# A minibinder against a DUF5340 domain-containing protein from Cyanophyceae

Target sequence: MEPIPLPSPIHYELILQLLEKQTMTSVGNNQDLRNQVNQLIITLRKAASQQKRLEEACQVSSIVIDHRWSINHLPDKVDCS

Starting binder, 89 residues: QNSKKEIERQAIENYITFIIAMILLIRIIIELLEERGDTENLKALEDLESKYLDLLENGSDDIEEMMTALEEYHDEFITLVEKIYKELA

In silico complex, binder last:
Amino acid sequence: MEPIPLPSPIHYELILQLLEKQTMTSVGNNQDLRNQVNQLIITLRKAASQQKRLEEACQVSSIVIDHRWSINHLPDKVDCS
Amino acid sequence: QNSKKEIERQAIENYITFIIAMILLIRIIIELLEERGDTENLKALEDLESKYLDLLENGSDDIEEMMTALEEYHDEFITLVEKIYKELA
């Protein structure tokens, strides 16, 4: 029953928001960079989906998940800004 | 044993995918900064890219080591990129 550490799901969402909102806006009309950003979004969504499948497999097998947190680095900044 | 070991293997493979994505994202941001002629933040990004590359080469099959390093590098990445995108806006 040893836990498996996995990143917090918010970790993927933060990077995806960075890509979709700030990075895509910043690349503007550079089509080559836009294509690269789109491919990264696809890759990261696939990784996030695969993690959800791993979490479901853990629950079915009664394996405890230890979610490691990175949210502490972002909510405090947003609230105080 | 086989179920847990298989889940751990797949988790490590997923972390490797994430690390590669972060390296590629850093390279995109470097190209953005080069287009603007902003050379000040390029070194910080290149240093961070090297940390992710080192983790990819030396992270091993130990999921705990990978998670610990990813948390540290993620904090550095978010701090740096928030600064960069604020300056771009």

The site spanned a largely nonpolar helical face of the target, including Ile15, Leu18, Leu40 and Leu54, plus an N-terminal strand (Ile4 to Pro7) and a segment around Arg68. The binder met it with helices 1 and 3. All structures and binding effects described here were computed, not measured.

Each variant was made from the parent sequence, meaning the best design up to that point, and its changes carried forward only where stated.

## The N-terminal strand and the Leu54 patch

E8D/Y15R altered helix 1, where Glu8 had rested on target Ile4 and Tyr15 had hydrogen-bonded to the backbone of target Pro5. Under this variant, interaction was predicted to be disfavoured. Arg15 kept the bond, but Asp8 only grazed Ile4, and binder Lys4 lost its backbone bond to target Glu2. Either the shorter side chain or the new charge may have suited this nonpolar strand poorly.

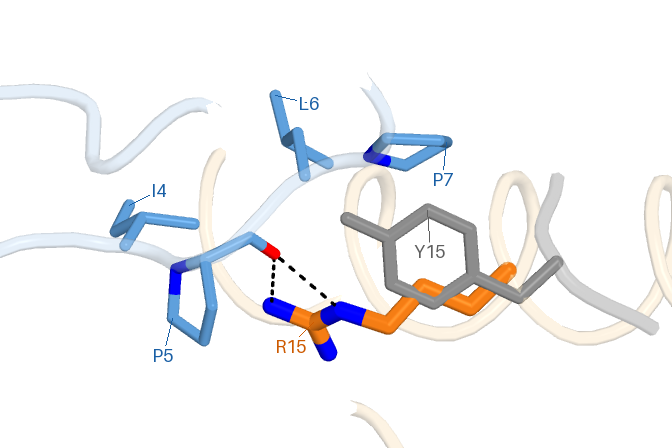
Y15R beside target Ile4 to Pro7, with the old side chain gray, the new one orange and target residues blue. Here and below, any dashes link polar atoms that lie close in one sampled model; the text counts only contacts that most of the models share.

I7L/L32I exchanged isomers in helix 1: Ile7 had touched target Ile4, Ala57 and Cys58, and Leu32 target Ser26 and Val27. The variant was predicted to bind better and became the parent sequence. Leu7 traded Ile4 for target Leu54 and Ile63, while Ile32 kept the same partners. Leucine's branching may fit that patch better, though neither change was tested alone.

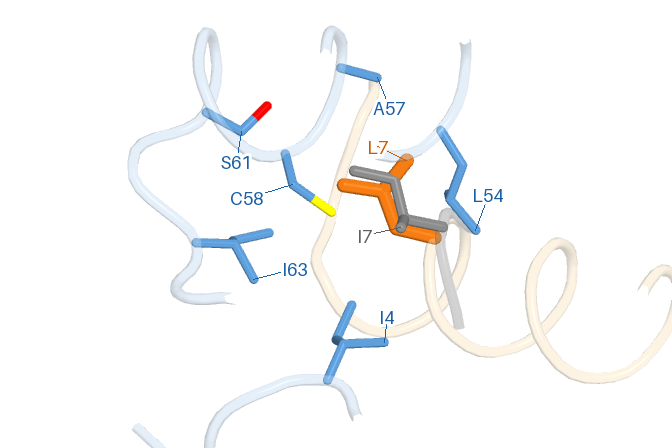
I7L among target Ile4, Leu54, Ala57, Cys58 and Ile63.

A11F/N14E replaced Ala11, marginally near target Ile4, Leu6 and Leu54, and Asn14, hydrogen-bonded to target Tyr12 and the Ala47 backbone. The binder showed a predicted loss in affinity. Phe11 settled against those nonpolar neighbours, but Glu14 lost both bonds and lay against target Gln50. Glutamate cannot donate a hydrogen bond to a backbone carbonyl, a plausible cost, although crowding by Phe11 was also possible.

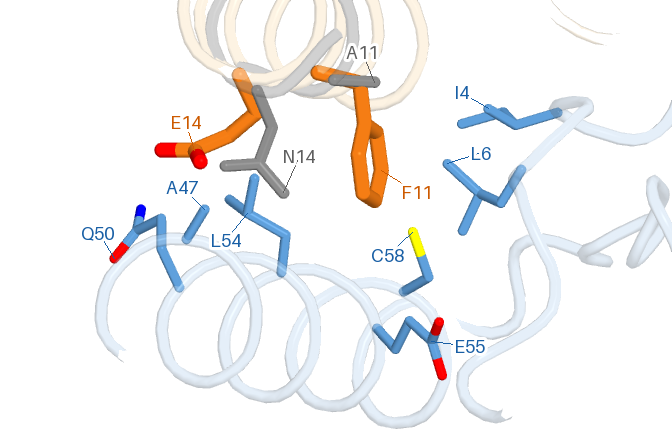
A11F/N14E with target Ile4, Leu6, Ala47, Gln50 and Leu54.

## The helical face and its margins

L25S/I28V/L88F changed Leu25, which lay on target Leu19 and Leu40; Ile28, on target Leu33, Gln36 and Val37; and Leu88, just reaching target Ser26. Together the changes weakened modelled binding. Ser25 scarcely reached its partners, Val28 kept only Leu33, and Phe88 leaned on Ser26. Stripping nonpolar bulk from mid-interface probably outweighed any gain at the edge.

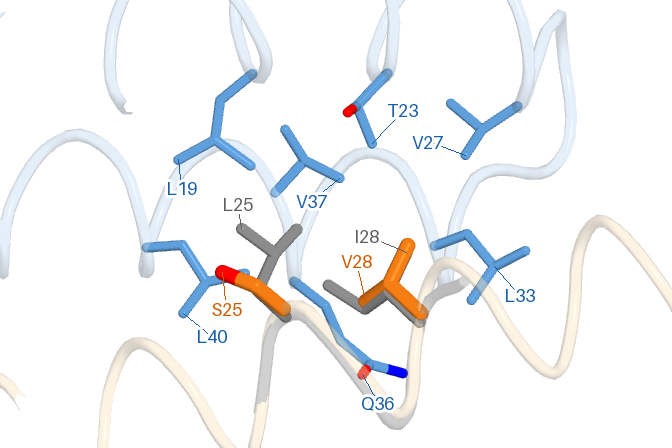
L25S/I28V facing target Leu19, Leu33, Gln36, Val37 and Leu40.

R9E/N14Q/Y85F involved Arg9, which had no lasting contact; Asn14, bonded to target Tyr12 and Ala47; and Tyr85, which touched target Leu18 and Gln22 and hydrogen-bonded to Thr23. Predicted interaction was essentially unaffected. Gln14, still an amide, preserved both bonds. Phe85 lost the Thr23 bond but kept the ring's packing, suggesting that the hydroxyl was dispensable.

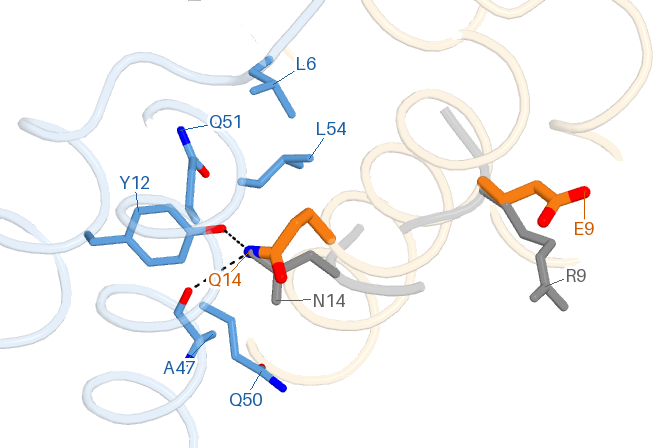
R9E/N14Q with target Tyr12, Ala47, Gln50 and Gln51.

E8W/F77M replaced Glu8, against target Ile4, and helix 3's Phe77, against target Ile15 and Leu18. The prediction was no gain and no loss. Trp8 extended onto target Pro5, whereas Met77 had no persistent contact. The effects may have cancelled, or both may have been small.

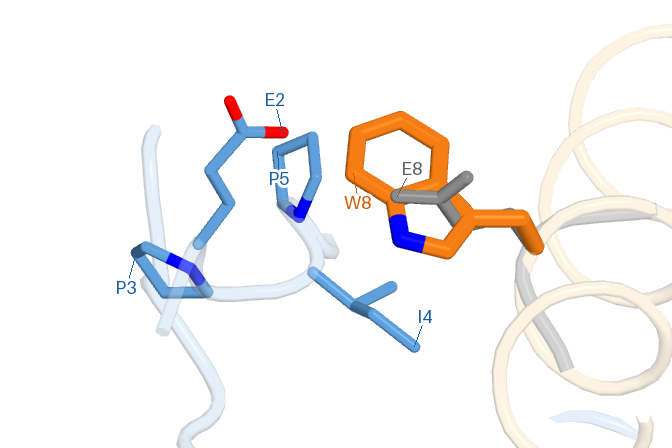
E8W alongside target Glu2, Pro3, Ile4 and Pro5.

## The rim around target Glu2, Ser61 and Arg68

Before K4M/E64Y/L70F, Lys4 had bonded to the backbone of target Glu2, Glu64 had formed a salt bridge with target Arg68, and Leu70 had touched target Trp69. Computed affinity stayed level with the parent sequence. Met4 kept only packing contacts, Tyr64 bonded to the target's Pro3 backbone, and Phe70 remained on Trp69. Binder Glu71 now paired with Arg68, perhaps compensating for the lost bridge.

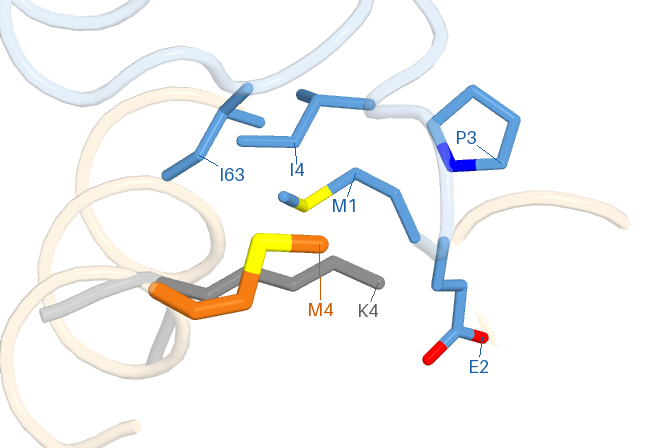
K4M near target Met1, Glu2, Ile4 and Ile63.

A21Q/E64R enlarged Ala21, which sat on target Leu44, and reversed the charge facing target Arg68. This left predicted binding much as it was. Gln21 added target Leu40 and Thr43, Arg64 paired with target Glu2, and binder Glu71 again took up Arg68. The rim appeared to accept alternative charge pairings.

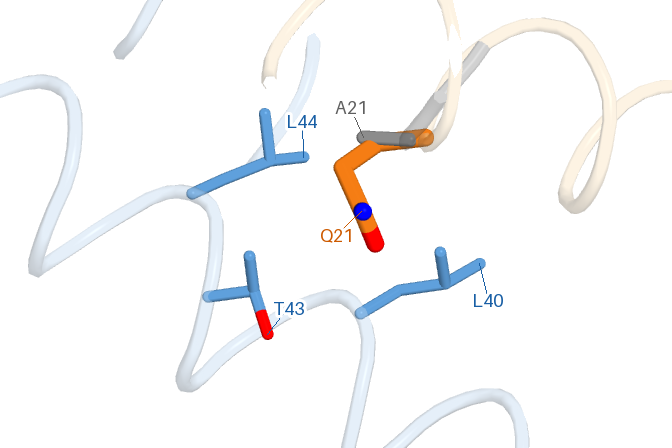
A21Q against target Leu40, Thr43 and Leu44.

N2H/L70I changed loop residue Asn2, loosely beside target Ala57 and Ser61, and Leu70, on target Trp69. Modelled interaction was about the same. His2 bonded to Ser61 through its own backbone, and Ile70 stayed on Trp69, so neither contact seemed to require a particular side chain.

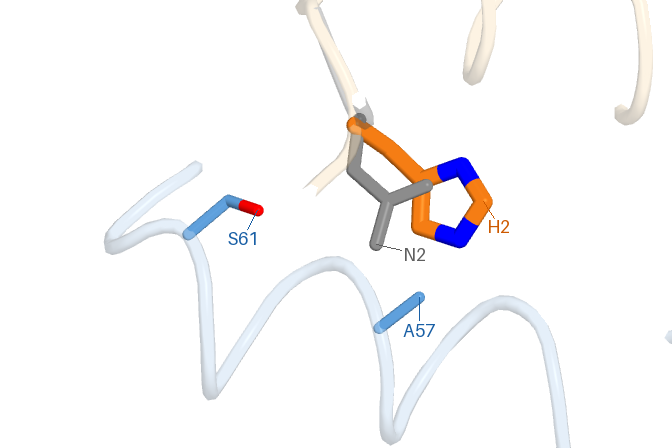
N2H next to target Ala57 and Ser61.

## The central groove and the length of helix 1

F18M/L25F/H74F altered the centre. Phe18 had contacted target Tyr12, Leu44 and Trp69, Leu25 had contacted target Leu19 and Leu40, and His74 had hydrogen-bonded to target His11. With better predicted binding, this variant was kept as the parent sequence. Met18 retained only Tyr12, but Phe25 added target Ile15, Leu18 and Thr23, and Phe74 lay against target His11, Leu14, Ile15 and Ser70 without the bond. Broader nonpolar coverage was a likely reason, though no single change could be credited.

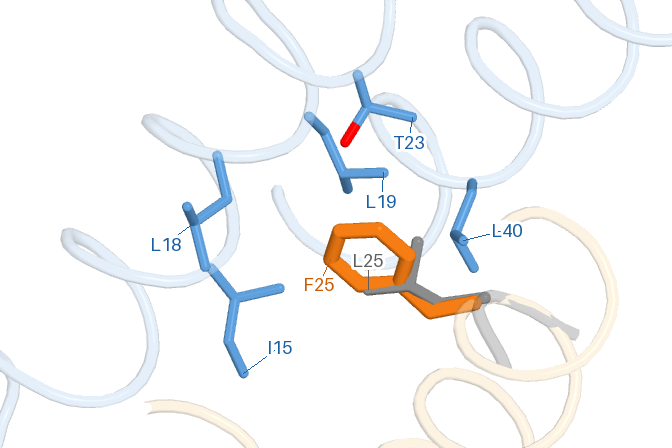
L25F amid target Ile15, Leu18, Leu19, Thr23 and Leu40.

K4R/E35D/F74M replaced Lys4, on target Glu2, Ile4 and Ile63; Glu35, bonded to target Asn30; and Phe74, over target His11, Leu14 and Ile15. The binder showed predicted parity with the parent sequence. Arg4 kept the Glu2 backbone bond, the shorter Asp35 lost its bond, and Met74 held His11 and Ile15. The Asn30 bond may therefore have mattered little.

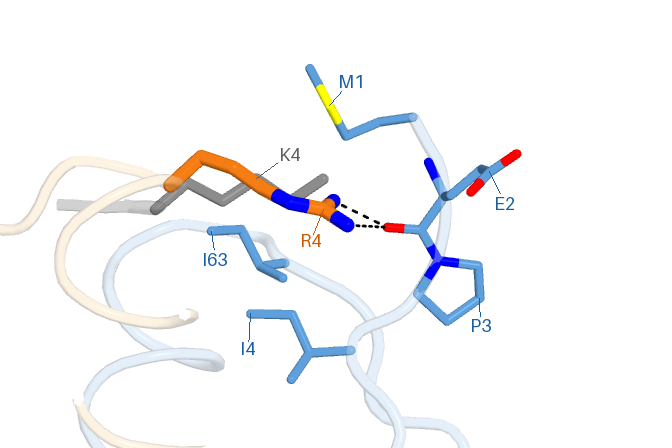
K4R with target Met1, Glu2, Ile4 and Ile63.

N14Y/F25P/E31I changed Asn14, bonded to the target's Ala47 backbone; Phe25, spread across the helical face; and Glu31, on target Leu33. The changes greatly weakened predicted binding. Pro25 reached only target Leu40, Tyr14 exchanged the Ala47 bond for bonds to target Tyr12 and Gln51, and Ile31 stayed on Leu33. Proline was the likeliest cause, since it removed a large nonpolar surface and lacks the backbone NH that a helix needs.

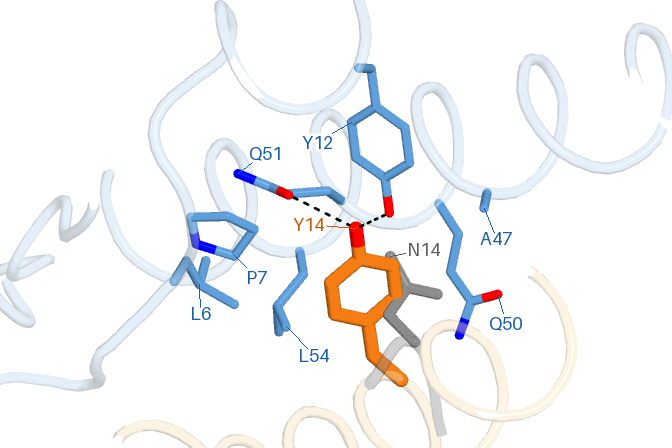
N14Y among target Leu6, Pro7, Tyr12, Ala47, Gln50 and Gln51.

K4R/N14Q/E31Q replaced Lys4 and Asn14, bonded to the backbones of target Glu2 and Ala47 respectively, and Glu31, on target Leu33. Interaction was predicted to be favoured, and this became the parent sequence. Those contacts persisted, while Gln14 also bonded to target Tyr12 and touched Gln51. The longer amide may have helped, but K4R and N14Q had each appeared in neutral variants, so the contacts did not settle the cause.

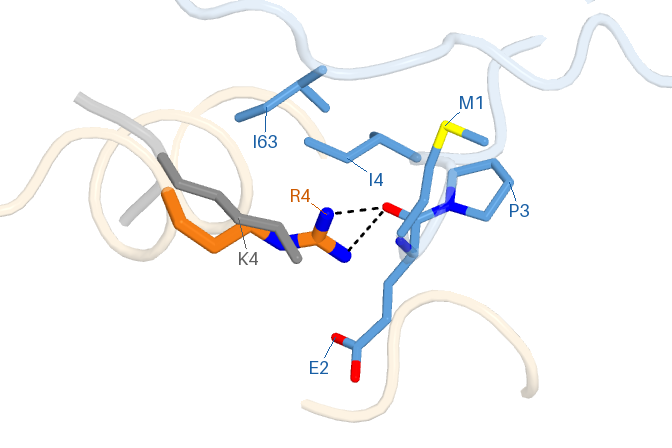
K4R beside target Glu2, Pro3, Ile4 and Ile63.

## Target Leu40 and the helix 3 contacts

L24A/L53V/Y85F involved Leu24, on target Leu40; Leu53 in helix 2, without a regular partner; and Tyr85, bonded to target Thr23. The variant brought neither gain nor loss in predicted binding. Ala24 still reached Leu40, and Phe85 kept its packing, again suggesting little need for the hydroxyl.

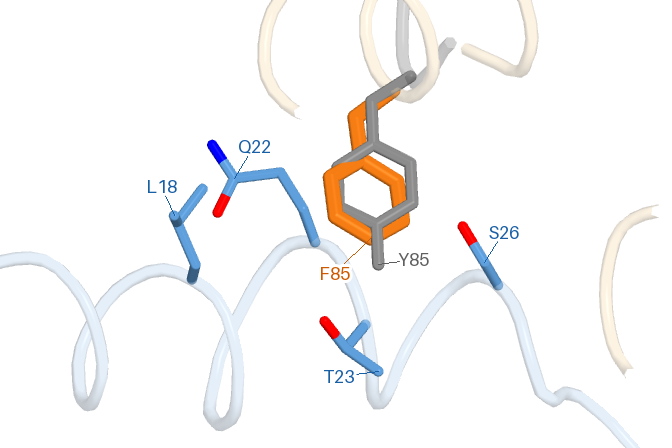
Y85F against target Leu18, Gln22, Thr23 and Ser26.

T17V/L24A changed Thr17, which skimmed target Ala47, and again shortened Leu24 over target Leu40. Expected affinity roughly matched that of the parent sequence. Val17 remained peripheral and Ala24 kept its contact, so bulk at position 24 seemed unnecessary.

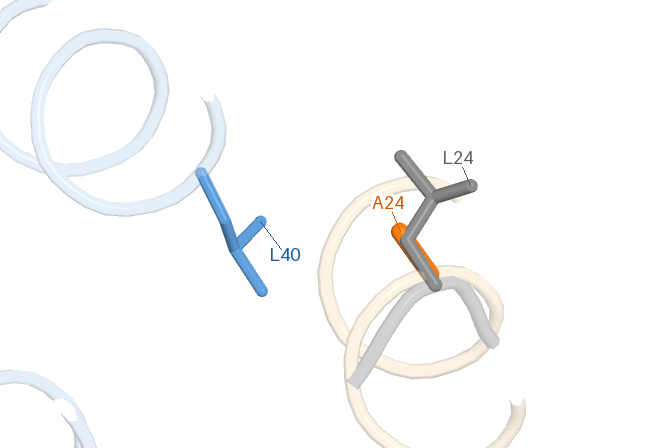
L24A opposite target Leu40.

Y15L/E71Q replaced Tyr15, bonded to the target's Pro5 backbone, and Glu71, salt-bridged to target Arg68. This left computed binding essentially unchanged. Leu15 rested on target Pro7, while Gln71 hydrogen-bonded to Arg68 and the target's Ser70 backbone. These contacts may have made up for those lost.

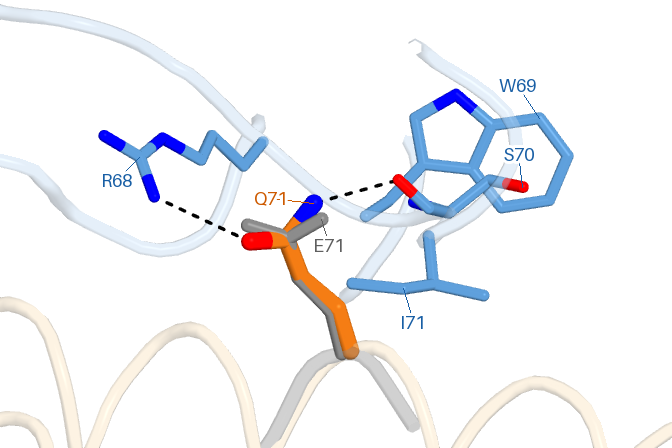
E71Q with target Arg68, Trp69, Ser70 and Ile71.

L24W/E71M/F74M changed Leu24, on target Leu40; Glu71, paired with target Arg68; and Phe74, on target His11, Leu14 and Ile15. Predicted interaction was largely unaffected. Trp24 bonded to target Gln36, Met71 spread over the Arg68 segment without a salt bridge, and Met74 touched target Ile15 and Ser70. These positions appeared to tolerate quite different side chains.

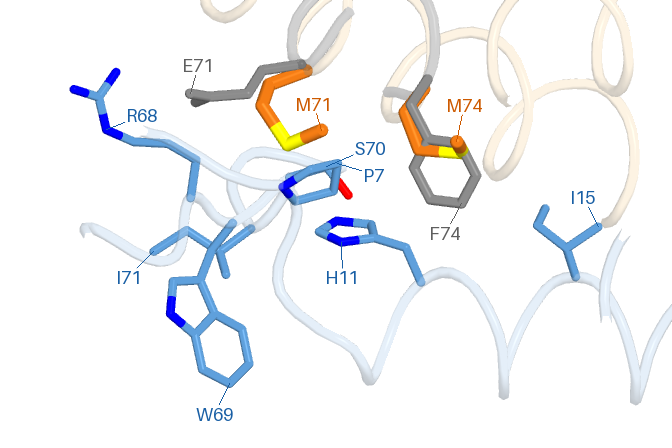
E71M/F74M near target Pro7, His11, Ile15, Arg68 and Ser70.

## The whole interface

The best design combined I7L/L32I, F18M/L25F/H74F and K4R/N14Q/E31Q. It was predicted to bind far better than the starting binder, with a confidently modelled interface.

Final sequence: QNSRKELERQAIEQYITMIIAMILFIRIIIQILEERGDTENLKALEDLESKYLDLLENGSDDIEEMMTALEEYFDEFITLVEKIYKELA

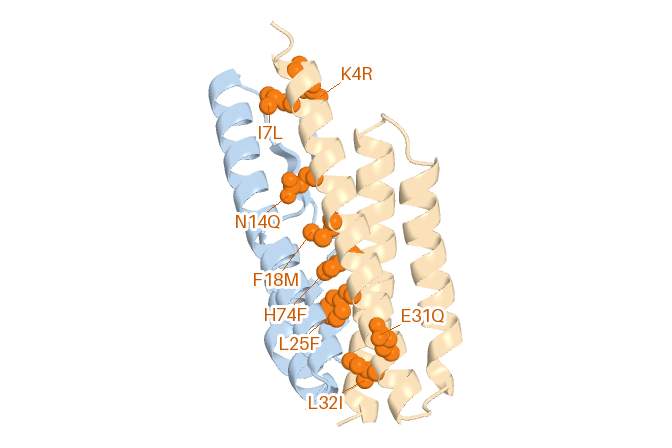
The final complex, with the target pale blue, the binder pale orange and side chains that differ from the start as orange spheres.

The predictions favoured a nonpolar ridge along binder helix 1: leucine at 7 against target Leu54, Ala57 and Cys58, methionine at 18, a large hydrophobe such as phenylalanine at 25, and isoleucines at 28 and 32. On helix 3, they favoured a nonpolar residue at 74 over target Ile15 and accepted either tyrosine or phenylalanine at 85. Binder position 14 fared best with an amide able to bond to target Tyr12 and the Ala47 backbone. Positions 4, 24, 64, 70 and 71 were permissive.

Because changes came in groups, each preference remained an inference. On that basis, the predictions argued against serine or proline at 25 and against glutamate or tyrosine at 14, and suggested caution over shortening 28 or placing arginine at 15.